User: The target is methylglyoxal synthase from Treponema socranskii.

Target sequence: MRRKLRIALVAHDNRKADIVDWALNNAEMLSQHRLFGTGTTGTLVRESFMKRGIASDITCMHSGPMGGDAEIAALVVRKEIDFAVFFIDDLNPQPHEADIQMLLRQCRIHNIPIACNRYSADLMITSSLWDDAGYVPKDPIYAPFDRKAFEESLKVKE

Starting minibinder: MSKSKRLAYLALRLYDEALERHKDDPDKIKAANQFMVRFHEVLKKSLALGNKSEALLMELQEISMDHILRMGGTIEEARQAVRDALQ

Advisor: Every structure and effect on binding here is a model's prediction, presumably a reasonable guess but not a measurement.

User: What does D66N do to the binder?

Advisor: It is predicted to be slightly advantageous and is kept. In helix 3, Asp66 only grazes the target's Gln106, whereas Asn66 rests against target Val77. A neutral amide may suit that hydrophobic neighbor better than a charged carboxylate.

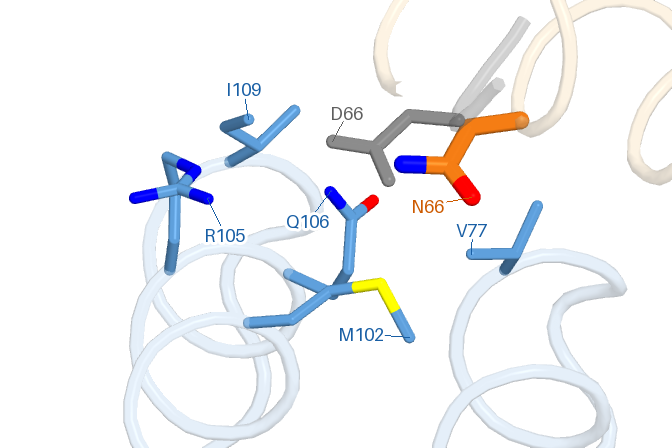
D66N, with the old side chain gray, the new one orange, and target residues including Val77 and Gln106 blue. The close-ups each come from a single predicted structure, whose polar contacts are dashed; the text counts only contacts that most of the models share.

User: Building on that, what about M36F?

Advisor: This design is less likely to bind, by the model, and is dropped. Met36 in helix 2 lies against the target's Phe145 and Phe150. The phenylalanine cannot be placed reliably, so a poor fit for its rigid ring is only a guess.

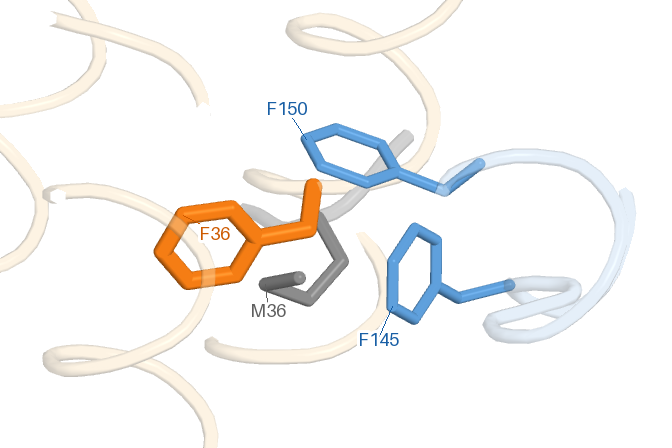
M36F beside target Phe145 and Phe150.

User: And L12M, R70E and G73H together?

Advisor: They are predicted to be damaging and are discarded. Met12 in helix 1 keeps target Phe150 and adds Arg147. However, Glu70 loses the arginine's contact with target Lys79, and the loop's His73 loses the glycine's backbone hydrogen bond to target Arg78. No single replacement can be blamed.

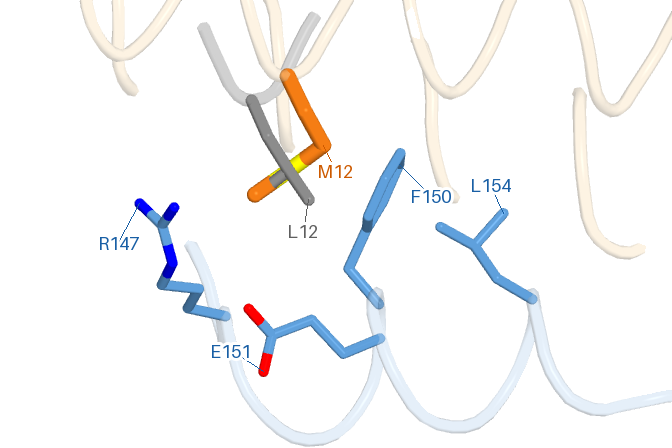
L12M near target Arg147 and Phe150.

User: How does Q34L fare?

Advisor: It is predicted to be tolerated, without gain, so Gln34 stays in helix 2. Leucine retains target Tyr142 and reaches Ile109, but the binder's Arg38 leaves that same isoleucine, perhaps making an even trade.

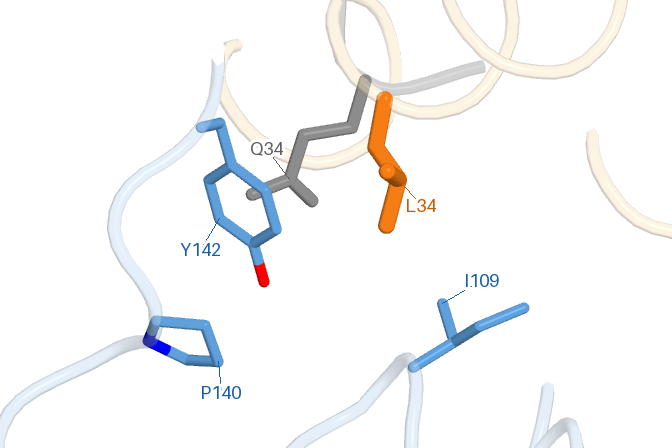
Q34L with target Ile109 and Tyr142.

User: What about H40F with N66E?

Advisor: The pair is predicted to be tolerated but no better, and is not kept. Phe40 in helix 2 touches target Ala149, Phe150 and Ser153, giving up histidine's hydrogen bond to the serine. Glu66 leaves target Val77 for Met102, a salt bridge with Arg105 and a hydrogen bond to Gln106. Gains and losses may cancel.

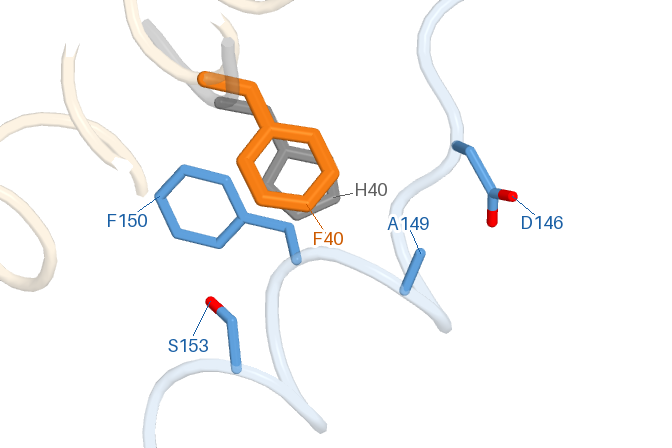
H40F among target Ala149, Phe150 and Ser153.

User: What happens with S2A?

Advisor: Binding is about as likely, by the model, and Ser2 stays. Alanine loses this loop residue's hydrogen bonds to target Glu158, suggesting that these bonds between chain ends contribute little.

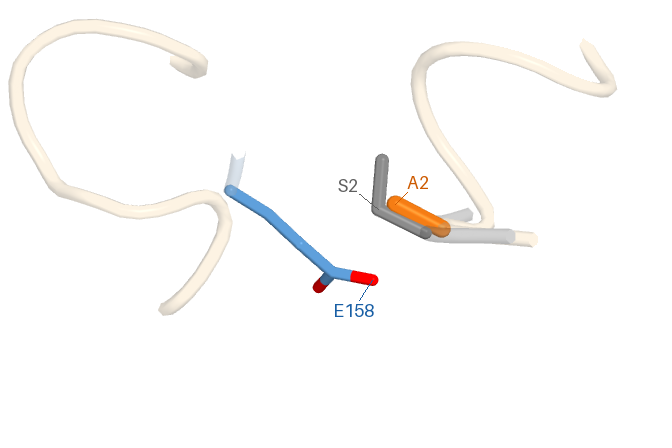
S2A next to target Glu158.

User: And Y15I plus Q34M?

Advisor: They are predicted to be tolerated, with no benefit to carry forward. Tyr15 in helix 1 leans on target Phe145, while isoleucine merely brushes Arg147. Met34, like leucine earlier, keeps target Tyr142 and gains Ile109 as the binder's Arg38 loses it.

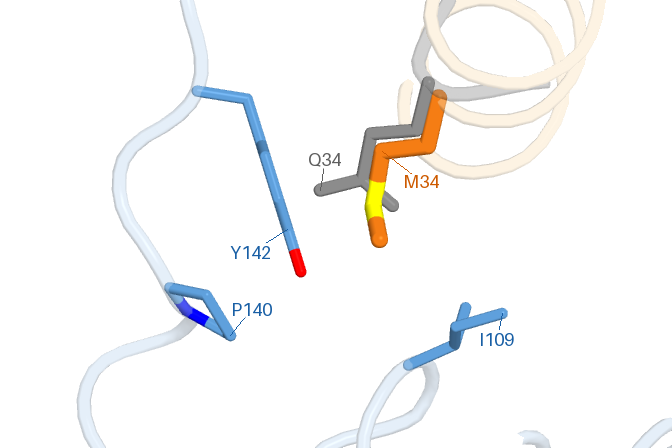
Q34M with target Ile109 and Tyr142.

User: What do E59R and L69I do?

Advisor: This design is far more likely to bind, by the model, and becomes the best design so far. Both sit in helix 3. Leu69 touched target Ala74, whereas Ile69 spans Ala74, Val77 and Arg78, so its branching may fit that helix better. Glu59 had no stable partner, while Arg59 lies against target Arg105 despite their like charges. Arginines can stack, but neither replacement can be credited alone.

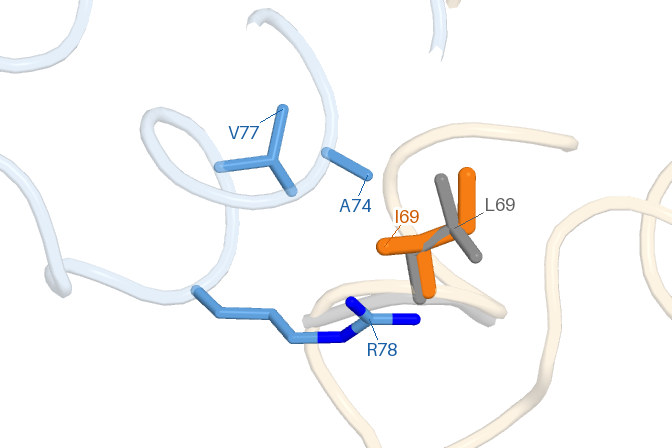
L69I against target Ala74, Val77 and Arg78.

User: How about M1P with V37T?

Advisor: The pair is predicted to be severely damaging and is rejected. Met1 had no lasting target contact, and Val37 in helix 2 rested on target Phe145. Neither new residue can be positioned with confidence, so contacts cannot explain the drop.

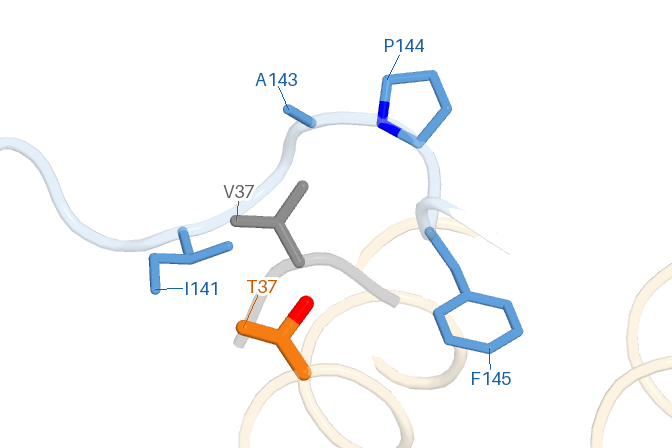
V37T near target Ile141, Ala143, Pro144 and Phe145.

User: And V37T with L43F and E54P?

Advisor: This combination is predicted to be slightly advantageous, and all three are kept. Threonine resembles valine in shape but carries a hydroxyl, and it hydrogen-bonds to the target backbone at Ala143 and Phe145. Further along helix 2, Phe43 meets target Ser153 and Leu154, where leucine met Phe150. Position 54 in helix 3 has no steady partner either way. Thr37 is thus acceptable here, which casts suspicion on M1P in the previous design without proving it responsible.

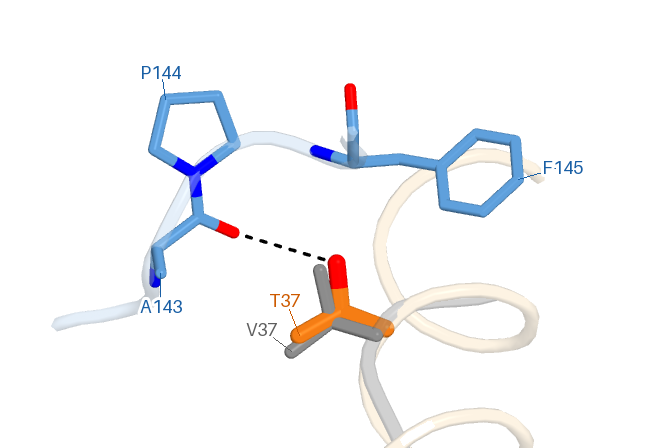
V37T alongside target Ala143, Pro144 and Phe145.

User: What comes of Y9R and H40F?

Advisor: They are predicted to be tolerated, only matching the best design so far, which stands. Arg9 in helix 1 largely loses tyrosine's contact with target Leu154, and Phe40 again trades the hydrogen bond to target Ser153 for packing. Neither interaction appears essential.

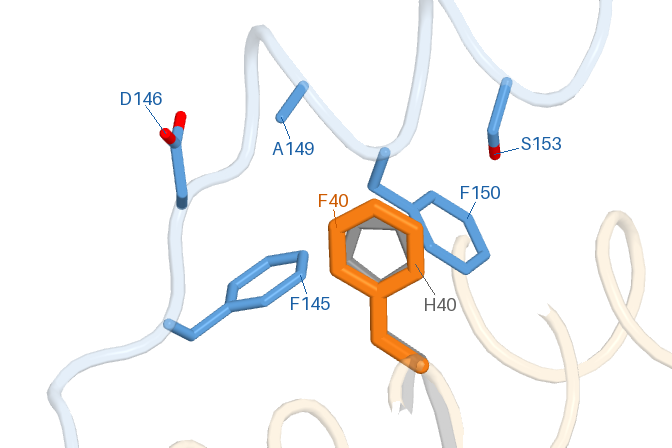
H40F with target Phe145, Ala149, Phe150 and Ser153.

User: What about F39I?

Advisor: It is predicted to be damaging, so Phe39 remains in helix 2. Both side chains touch target Phe150, but an aromatic ring may offer it a broader, better-matched surface.

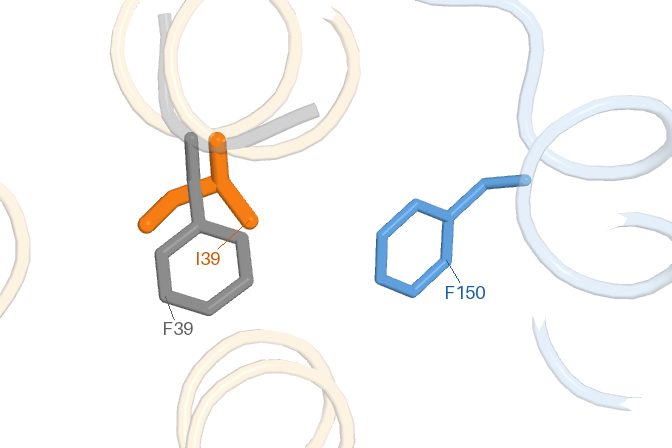
F39I beside target Phe150.

User: And T37V with H40F?

Advisor: By the model, this design is less likely to bind, and it is set aside. Val37 touches target Phe145 but loses threonine's bonds to the backbone, while Phe40 loses the bond to target Ser153. Since H40F was tolerated in other pairs, T37V is the likelier cause, though it is not isolated.

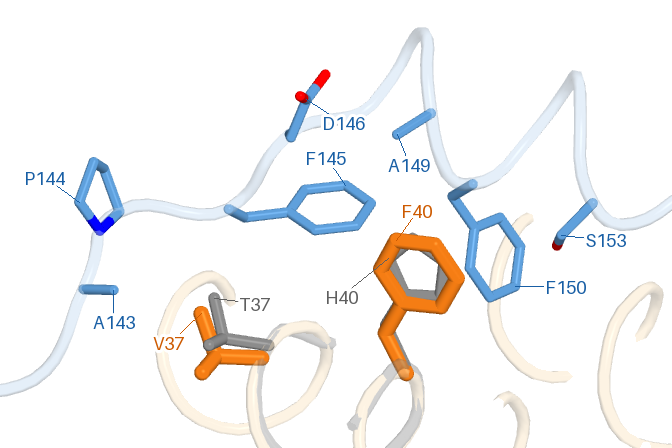
T37V and H40F with target Ala143, Phe145, Phe150 and Ser153.

User: What does Y15I do alone?

Advisor: It is predicted to be tolerated, though not adopted. Isoleucine again gives up target Phe145 and scarcely reaches Arg147. The tyrosine may be dispensable because helix 2 also covers that phenylalanine.

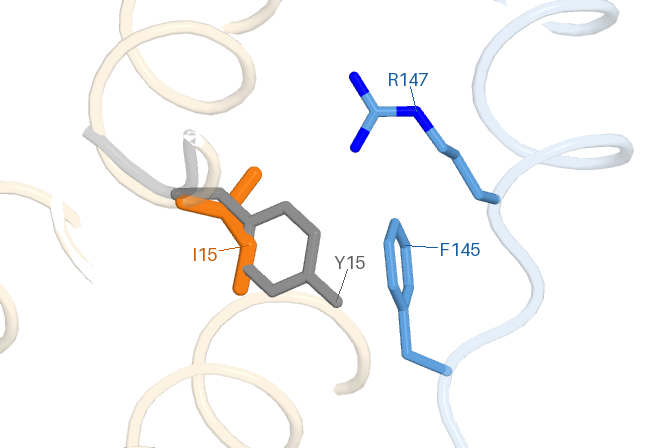
Y15I near target Phe145 and Arg147.

User: How does M36I fare?

Advisor: The replacement is predicted to be damaging, and Met36 stays. Isoleucine still touches target Phe145 and Phe150, but the binder's neighboring Thr37 loses its hydrogen bonds to the target backbone. With phenylalanine also disfavored, this site may need methionine's flexible, unbranched chain.

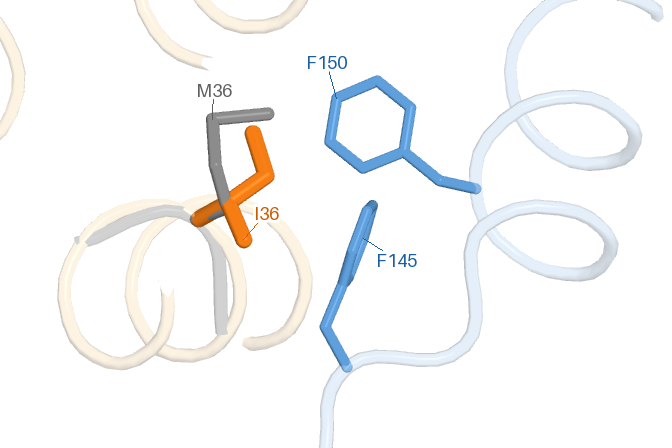
M36I against target Phe145 and Phe150.

User: What about I69Y and R70W?

Advisor: This design is far less likely to bind, by the model, and is discarded. Tyr69 keeps target Ala74 and Arg78 but exchanges Val77 for Glu71. Trp70 keeps target Val77 and adds Arg78, to which both new residues make backbone hydrogen bonds. Meanwhile, the binder's Asn66 and Gly73 lose their holds on target Val77 and Arg78. The bulky rings may disturb a close fit, though their effects cannot be separated.

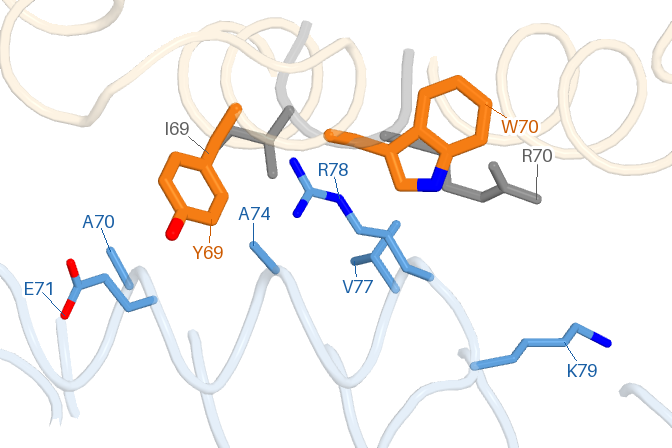
I69Y and R70W with target Glu71, Ala74, Val77 and Arg78.

User: And H40L?

Advisor: It is predicted to be tolerated, with no gain, so His40 remains. Leucine preserves packing against target Ala149 and Phe150 without the bond to Ser153, suggesting that covering this surface matters more than hydrogen bonding.

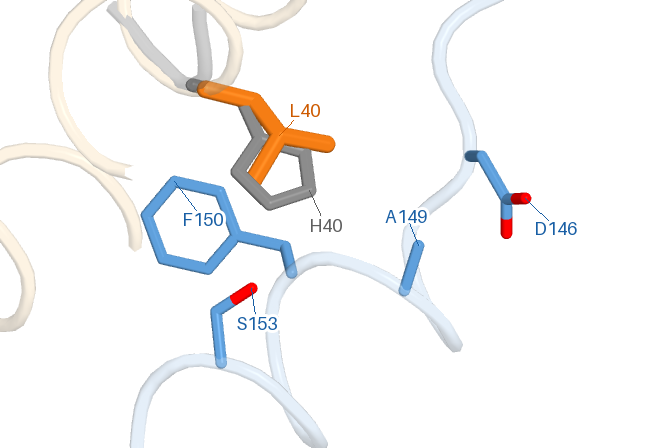
H40L among target Ala149, Phe150 and Ser153.

User: What does N66E do alone?

Advisor: It is predicted to be damaging and is not kept. Glu66 stays on target Val77 and adds hydrogen bonds to Gln106 and His110, so its contacts do not readily explain the loss. Unlike in the earlier pairing with H40F, it has no salt bridge to target Arg105, and an unpaired charge beside valine may be costly.

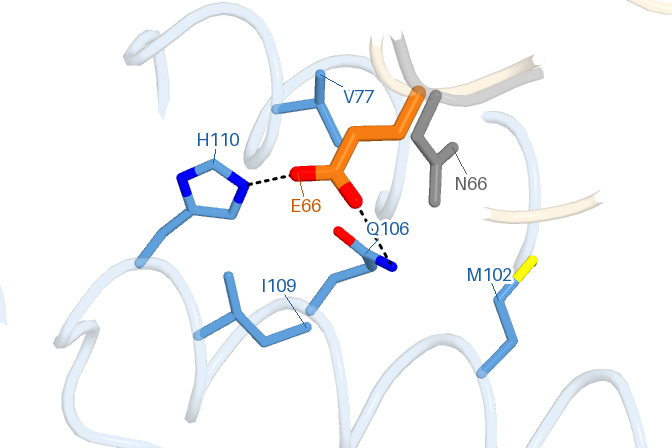
N66E near target Val77, Gln106 and His110.

User: Which design is best overall?

Advisor: The one carrying V37T, L43F, E54P, E59R, D66N and L69I. By the model, it is far more likely to bind than the starting design, and its interface is predicted with confidence.

Final sequence: MSKSKRLAYLALRLYDEALERHKDDPDKIKAANQFMTRFHEVFKKSLALGNKSPALLMRLQEISMNHIIRMGGTIEEARQAVRDALQ

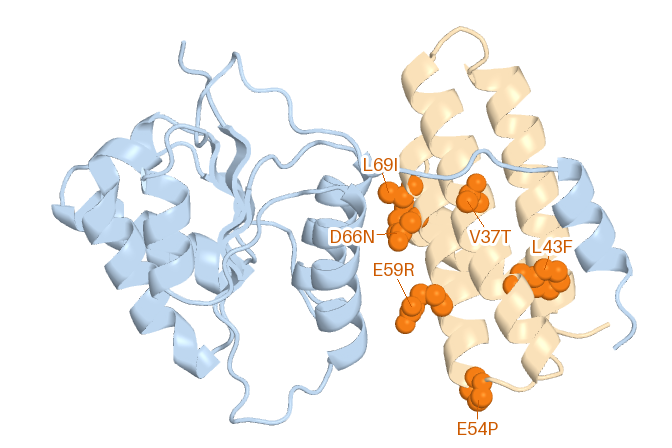
The final complex, with the target pale blue, the binder pale orange and side chains that differ from the start as orange spheres.

User: What does this target want from a binder?

Advisor: The predictions favor well-shaped hydrophobic cover for the target's Phe145 and Phe150, especially flexible methionine at binder position 36 and an aromatic ring at 39. They also favor threonine at 37, bonding to the target backbone, at least alongside the binder's Phe43 and Pro54.

Against the target's Ala74, Val77 and Arg78, they favor neutral asparagine at binder position 66 and compact isoleucine at 69, the latter together with Arg59 facing target Arg105. Binder positions 2, 9, 15, 34 and 40 appear more forgiving.

They advise against phenylalanine or isoleucine at 36, isoleucine at 39, an unpaired acid at 66, and large aromatics at 69 and 70 together. The combinations of M1P with V37T, and of L12M, R70E and G73H, are also disfavored. Extra contacts alone do not ensure better predicted binding, and preserving the fit of neighboring residues seems to matter as much.